Mutating a minibinder against a Streptomyces DUF6879 domain-containing protein

The starting design was a helical minibinder of 84 residues, modelled with its third helix lying across the strands and helices of the target, a DUF6879 domain-containing protein from Streptomyces.

Target sequence: MEPWTRLIRRVTGEGKTVRRVRVVTEPHTPYIQWEHTTTALDEEAGEEIRWLPRHRLPESITFPVGGNDWWLYDDRLLAVGHFGPDGRVLGSELIEDPDTVAECVRLRDLLWSAAIPHPEYKP

Starting design: GRKYLSPDEIKALSDEEAEKEIKSQAKEVVDLINSEDDESFARFFIAREAFKPLVFEYYASKGLSNEEILKEVFKIIEEAEKNQ

Predicted starting complex, target first:
């Protein structure tokens, strides 16, 4: 039973899509290995998950919010997490600026198209 | 905002203190899940990204397997949901 299943199913029942690209360094840390083994549960709950090894990032990609720790809601609201190198959350912000959101929408589409669907990703 | 501990900081706490912090963060995750506004939903994903590595590192340091850690996550979240 996935802990977030009820939330994800509620959101997708409202007609929203929940997609995630996990940009990762290979070889995986033990934490990323754990996330990889549990990802099927997230997909069963309705999340669409793809993986992108960092060495496959197109070099032309610029992260408008400083990194890949961001989430888009309805292509309108951008949530940005600020994580330190030790994994500590330093802060978060919500951004509704249309130009910034639009840049992240384009980046989301590029990353999604470059990323490997979870069932095909065999690290 | 909330001051978050790093994985190293939680592993330095006593077991009782670490588990109390984990339960506190689980409550934050559940509170965001139960909120009906867009901002809370967007913040939920950040809260989940903070919670999962912390709980993983703590229980891995106690020798739990990946499967056992997942079971602890389910238990902790279910308990937080019951206390809403």
């Amino acid at each position: 039973m996935e802990p977030w299943t009820r939330l994800i199913r509620r959101v997708t029942g409202e007609g929203k899509t929940v997609r995630r690209v996990r940009v990762v360094t290979e070889p995986h840390t033990p934490y990323i290995q754990w996330e990889h083994t549990t990802t099927a549960l997230d997909e069963e709950a309705g999340e669409e998950i793809r993986w992108l090894p960092r060495h496959r990032l197109p070099e032309s990609i610029t992260f408008p919010v400083g990194g890949n720790d961001w989430w888009l809601y309805d292509d309108r609201l951008l949530a940005v997490g600020h994580f330190g190198p030790d994994g500590r959350v330093l802060g978060s912000e919500l951004i509704e600026d249309p130009d910034t959101v639009a840049e992240c929408v384009r980046l989301r589409d590029l990353l999604w198209s470059a990323a490997i669907p979870h069932p095909e990703y065999k690290p | 905002g909330r001051k978050y501990l790093s994985p190293d900081e939680i592993k330095a706490l006593s077991d009782e203190e670490a588990e109390k912090e984990i339960k506190s963060q689980a409550k934050e995750v559940v509170d965001l899940i139960n909120s009906e506004d867009d901002e809370s939903f967007a913040r939920f994903f950040i809260a989940r990204e903070a919670f999962k590595p912390l709980v993983f590192e703590y229980y891995a340091s106690k020798g739990l397997s990946n499967e056992e850690i997942l079971k602890e996550v389910f238990k902790i979240i279910e308990e937080a949901e019951k206390n809403q």

On helix 3, binder Phe41, Phe44, Phe45 and Ile46 covered a hydrophobic surface that included target Leu7, Val18 and Trp71. Helix 4 rested against target Pro3 and Trp34, and the binder's N-terminal loop reached target Arg88 and Val89. All structures and effects on binding were computed, not measured. Below, target residues are labelled as such, and all others belong to the binder.

1. Phe44→Pro, Ile69→Val and Glu81→Ile were predicted to impair binding relative to the starting design. Ile81 touched target Pro3 but could not keep the glutamate's salt bridge to target Arg6. Position 44 lost contact with target Trp4, and proline, lacking a backbone NH, may also have strained helix 3. Val69 stayed against target Trp34.

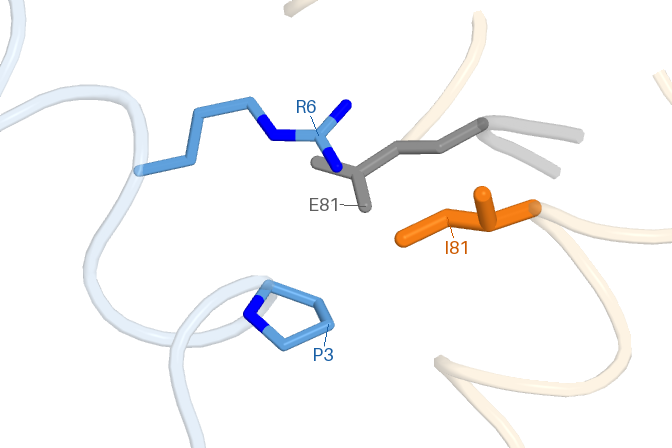
Glu81→Ile near target Pro3 and Arg6, with the old side chain in gray, the new one in orange and target residues in blue. In every panel, a dashed line is a polar contact in that particular model; only those that persist from model to model count as bonds in the text.

2. Arg43→Met, Phe56→Ile and Leu70→Lys, also made on the starting design, gave a large predicted loss. Met43 gave up a hydrogen bond to target Ser92, Ile56 no longer reached target Pro30, and Lys70 lost target Thr38. A smaller side chain and a charged one probably covered the surface around target Trp34 less well.

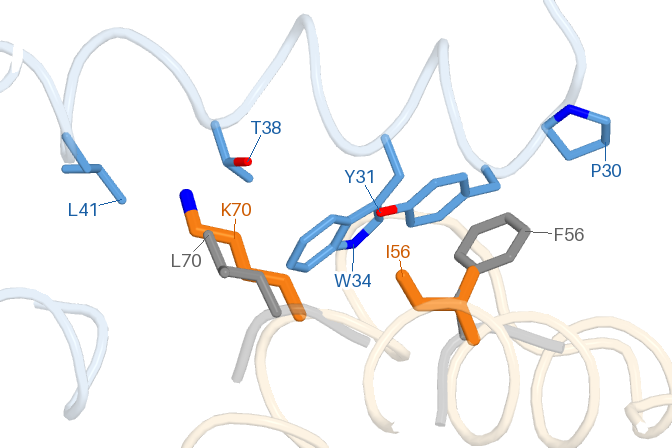
Phe56→Ile and Leu70→Lys with target Pro30, Tyr31, Trp34 and Thr38.

3. With Tyr4→Ile, Glu57→Lys and Leu70→Phe, computed binding went up. Phe70 kept target Thr38 and exchanged target Trp34 for target Leu41, plausibly a good partner for the larger nonpolar ring. Ile4 still met target Val89, and Lys57 made no lasting contact. Asn34 and Ser35 also gained hydrogen bonds to target Arg6 and Arg10, respectively. This design became the current lead.

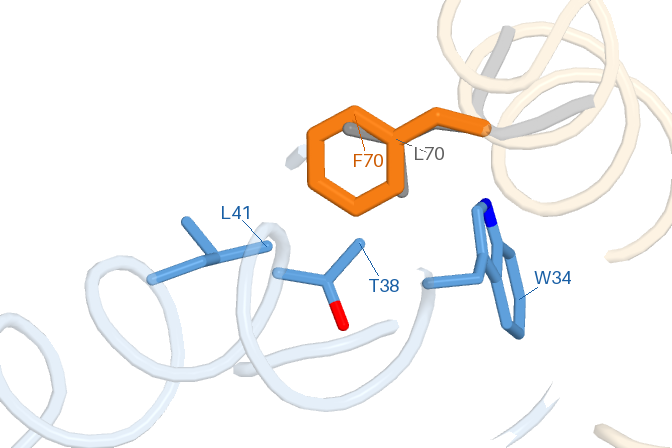
Leu70→Phe beside target Trp34, Thr38 and Leu41.

4. Ser6→Met, Glu49→Arg and Ile77→Glu lowered computed binding against the current lead. Reversing the charge at position 49 replaced salt bridges to target Arg20 and Arg22 with a bridge to target Asp69, probably a poor exchange beside those arginines. Met6 let go of target Arg88, and Glu77 of target Trp4.

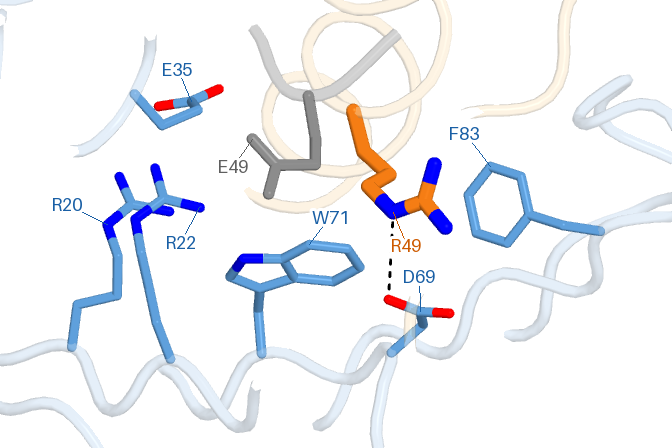
Glu49→Arg among target Arg20, Arg22, Asp69 and Trp71.

5. Leu5→Phe, Ala42→Asn and Val73→Ile were predicted to impair binding severely. Asn42 gained contact with target Tyr73 and Leu77, and Ile73 added target Pro3, so the local contacts did not readily explain the result. A polar amide may have suited that hydrophobic spot poorly, and the hydrogen bonds to target Arg6 and Arg10 disappeared.

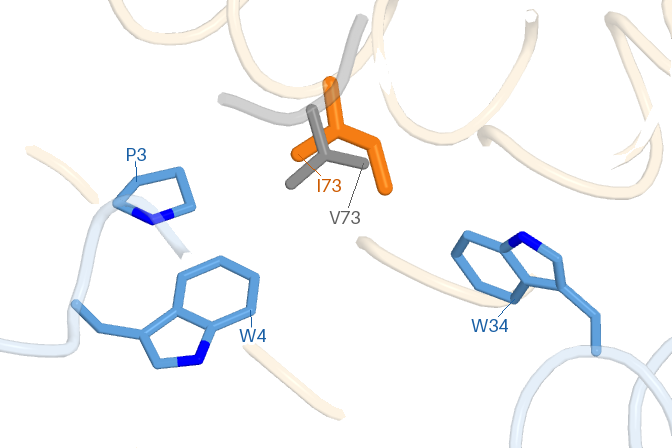
Val73→Ile with target Pro3, Trp4 and Trp34.

6. Phe51→Arg, Ile69→Leu and Val73→Ala brought a large predicted loss. The binder could not be placed reliably, leaving the new contacts unknown. In the current lead these positions together covered target Trp4 and Trp34, so adding a charge and removing bulk may have disrupted a hydrophobic cluster.

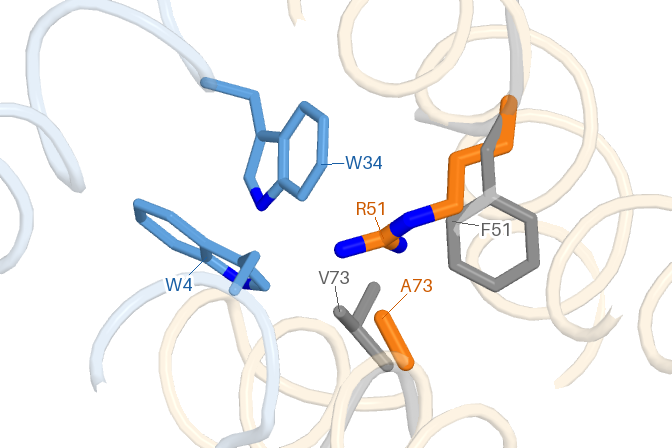
Val73→Ala and Phe51→Arg with target Trp4 and Trp34.

7. After Ile46→Arg, Ala50→Gly and Glu81→Val, computed binding went down. Ile46 had nestled among target Trp71, Ala79, Gly81, Val89 and Ser92. Arginine kept only the tryptophan, suggesting a site better suited to a compact nonpolar group. Gly50 lost target Val89, and Val81 lost target Pro3 and the salt bridge to target Arg6.

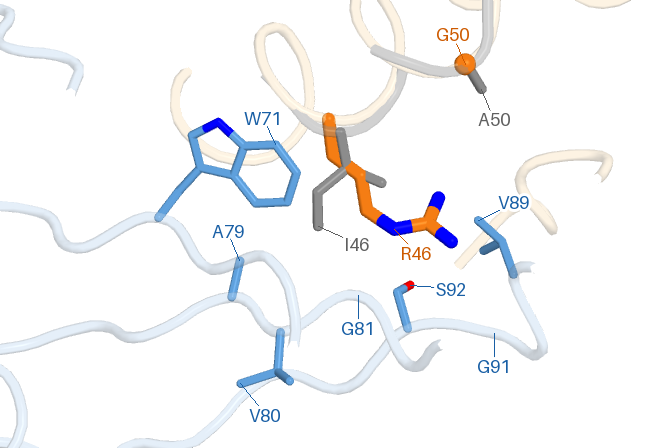
Ile46→Arg and Ala50→Gly near target Trp71, Ala79, Val89 and Ser92.

8. Ile33→Tyr, Glu49→Asp and Phe51→Asn sharply reduced computed binding. Asp49 still paired with target Arg20 but lost target Arg22, Trp71 and Phe83, which suggested that reach mattered as well as charge. Asn51 came away from target Trp4. Tyr33 formed a hydrogen bond to target Arg6, while Asn34 lost its own.

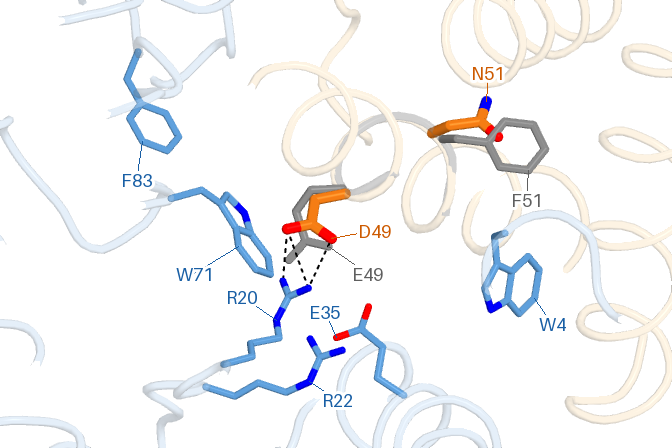
Glu49→Asp and Phe51→Asn with target Trp4, Arg20, Arg22 and Trp71.

9. Glu39→Ser, Phe44→Leu and Ala50→Tyr produced a predicted loss. Tyr50 added a hydrogen bond to target Asp69 and contact with target Phe83, and Ser39 removed a negative charge near target Glu96. These changes were apparently outweighed: Leu44 lacked the ring's close fit against target Leu7 and Ile8, and the hydrogen bonds to target Arg6 and Arg10 were lost.

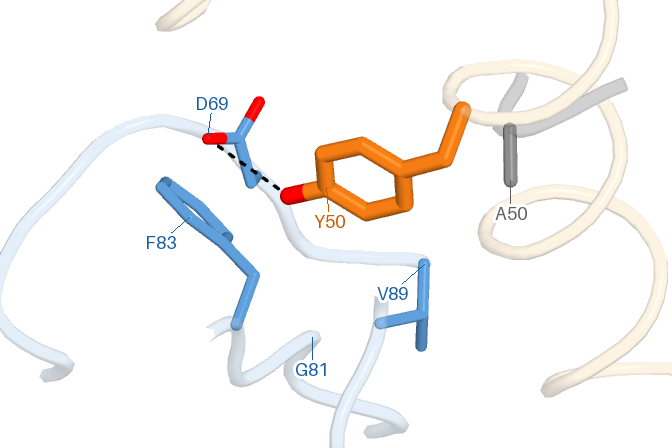
Ala50→Tyr beside target Asp69, Phe83 and Val89.

10. Ile4→Trp, Asn66→Val and Glu81→Gln were predicted to impair binding. Trp4 stayed on target Val89, while Val66 kept the backbone hydrogen bond to target Trp34 and added target Thr37. The likeliest cost lay at Gln81, which left target Pro3 and held target Arg6 by a hydrogen bond in place of a salt bridge.

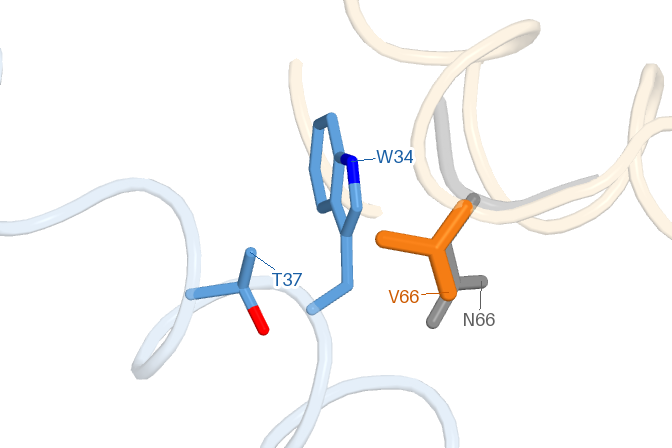
Asn66→Val next to target Trp34 and Thr37.

11. Asp31→Ser, Phe45→Leu and Pro53→Phe yielded a predicted gain. Phe53 retained target Tyr31 and extended to the target loop at Asp86, Gly87 and Arg88, and replacing proline may also have steadied helix 3. Leu45 kept target Trp71 but released target Ile8 and Val18, the latter picked up by Phe41. Position 31 remained off the interface. All three mutations entered the current lead.

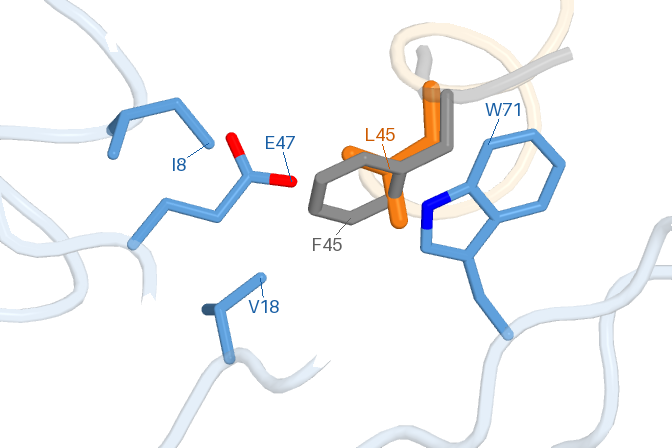
Phe45→Leu among target Ile8, Val18 and Trp71.

12. Ile4→Tyr, Ala42→Gly and Glu78→Asn were predicted to improve binding. The restored Tyr4 lay against target Val89, which isoleucine had by then only grazed, and made a backbone hydrogen bond to target Arg88. That may have offset the loss of Glu78's hydrogen bond to the backbone of target Met1 and Glu49's salt bridge to target Arg22. Gly42, like alanine, made little contact. These mutations were carried forward together.

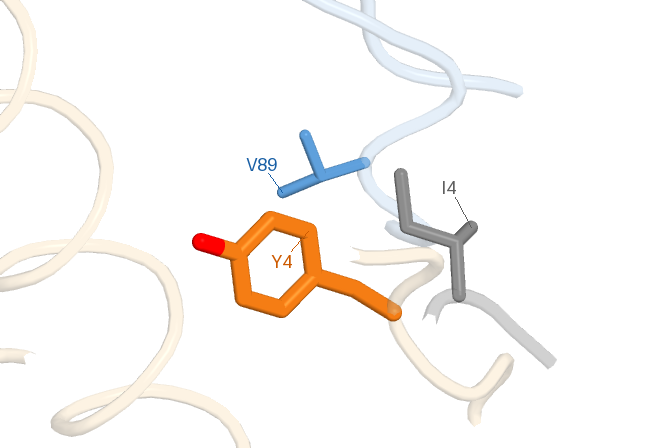
Ile4→Tyr near target Val89, with the old binder laid onto the new pose.

13. With Tyr4→Leu, Glu9→Ser and Lys52→Leu, computed binding fell. Leu52 still touched target Trp4 and Trp34 but had no charge to pair with target Glu35. Leu4 detached from target Arg88 and Val89, and either loss could have contributed. Position 9 had hardly engaged the target beforehand.

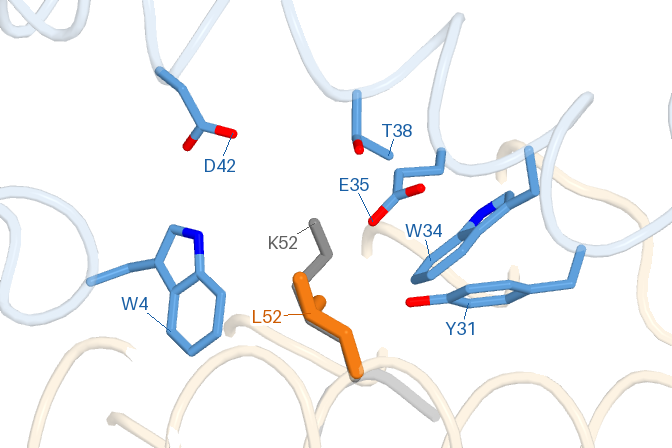
Lys52→Leu with target Trp4, Trp34 and Glu35.

14. Val29→Ala, Arg48→Leu and Phe70→Gln led to a large predicted loss. Leu48 stayed against target Trp4 but forfeited salt bridges to target Asp42 and Glu47. Polar Gln70 kept target Thr38 while losing target Trp34 and Leu41, and Ala29 lost a glancing contact with target Trp4. Charge pairing and hydrophobic burial probably both suffered.

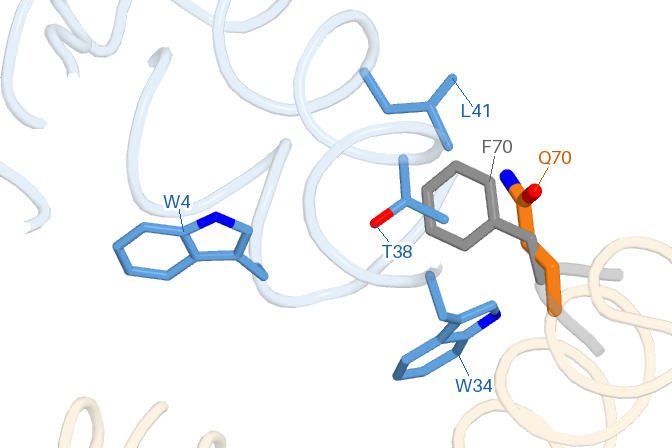
Phe70→Gln beside target Trp34, Thr38 and Leu41.

15. Lys52→Ile, Phe56→Met and Asn78→His sent computed binding steeply down. Ile52 lost target Trp34 and the salt bridge to target Glu35, and His78 left target Pro3. Met56 preserved contact with target Pro30, Tyr31 and Trp34, though a flexible chain may have matched those rings less well than phenylalanine did.

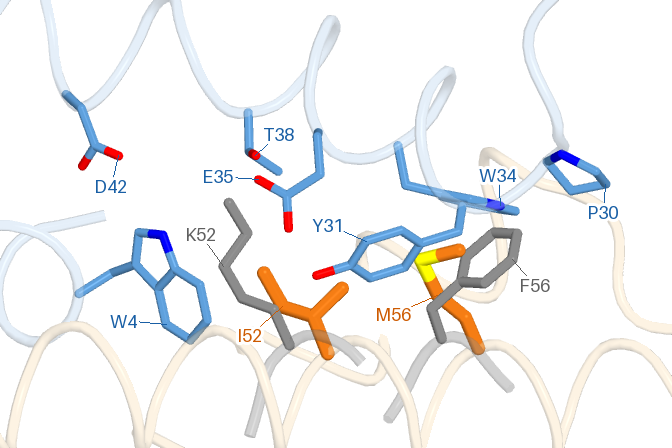
Lys52→Ile and Phe56→Met with target Pro30, Tyr31, Trp34 and Glu35.

16. Ser6→Ile, Asp38→Arg and Lys52→Arg were predicted to weaken binding. Arg52 paired with target Glu35 and Asp42 but came close to target Arg20 and Arg22. Arg38 paired with target Asp74 but faced target Arg76, the aspartate's former partner. Repulsion may have outweighed the new salt bridges. Ile6 remained against target Arg88.

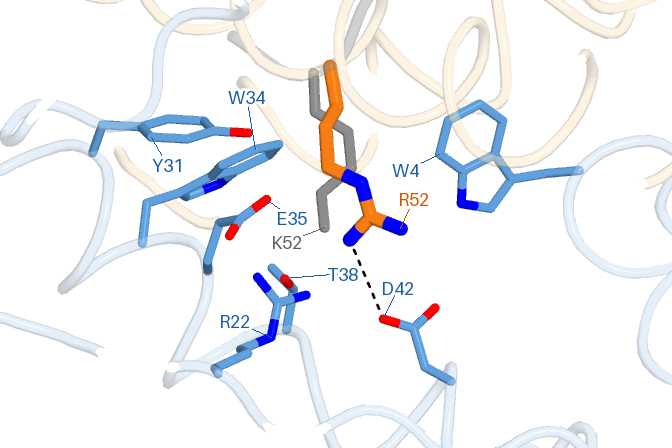
Lys52→Arg among target Arg22, Trp34, Glu35 and Asp42.

17. Gly42→Phe, Glu49→Ile and Phe56→Leu resulted in a large predicted loss. Phe42 spread over target Trp71, Ala79, Val80, Ser92 and Leu94, but its bulk may have kept helix 3 from seating properly. Ile49 added target Phe83 while removing an acid from a partly basic site, and Leu56 fell short of target Pro30.

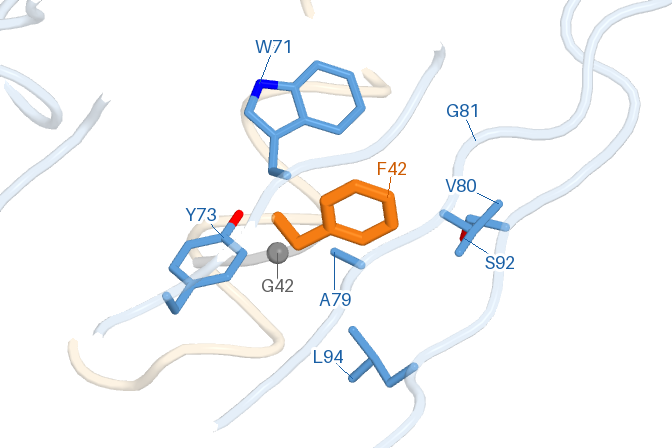
Gly42→Phe against target Trp71, Ala79, Ser92 and Leu94.

The best design came from trial 12, with a large predicted gain over the start. It carried Asp31→Ser, Ala42→Gly, Phe45→Leu, Pro53→Phe, Glu57→Lys, Leu70→Phe and Glu78→Asn, with position 4 back at tyrosine.

Final design: GRKYLSPDEIKALSDEEAEKEIKSQAKEVVSLINSEDDESFGRFLIAREAFKFLVFKYYASKGLSNEEIFKEVFKIINEAEKNQ

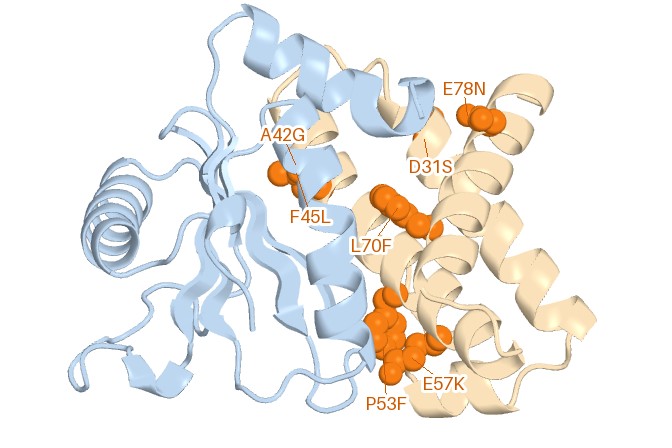
The final complex, with the target in pale blue, the binder in pale orange and side chains that differ from the start as orange spheres.

Because mutations always came in groups, the preferences of single positions remained inferences. The predictions favored hydrophobic cover for the target's helices: Phe41 and Phe44 on target Leu7 and Ile8, Phe51 and Val73 on target Trp4, and aromatic rings at positions 53, 56 and 70 along target Tyr31, Trp34 and Leu41. Over the target's strands they favored a tiny residue at position 42 and aliphatic Leu45 and Ile46 against target Trp71, with Tyr4 holding the nearby target loop.

Around this core, the predictions favored matched charges: Asp38 with target Arg76, Arg48 with target Asp42 and Glu47, Lys52 with target Glu35, and Glu81 with target Arg6. Glutamate also fared best at position 49, although its salt bridges were absent from the final model. The changes to avoid, judging by the predicted losses, were removing or reversing these charges, placing polar groups in the hydrophobic patches, enlarging position 42 and putting proline in helix 3.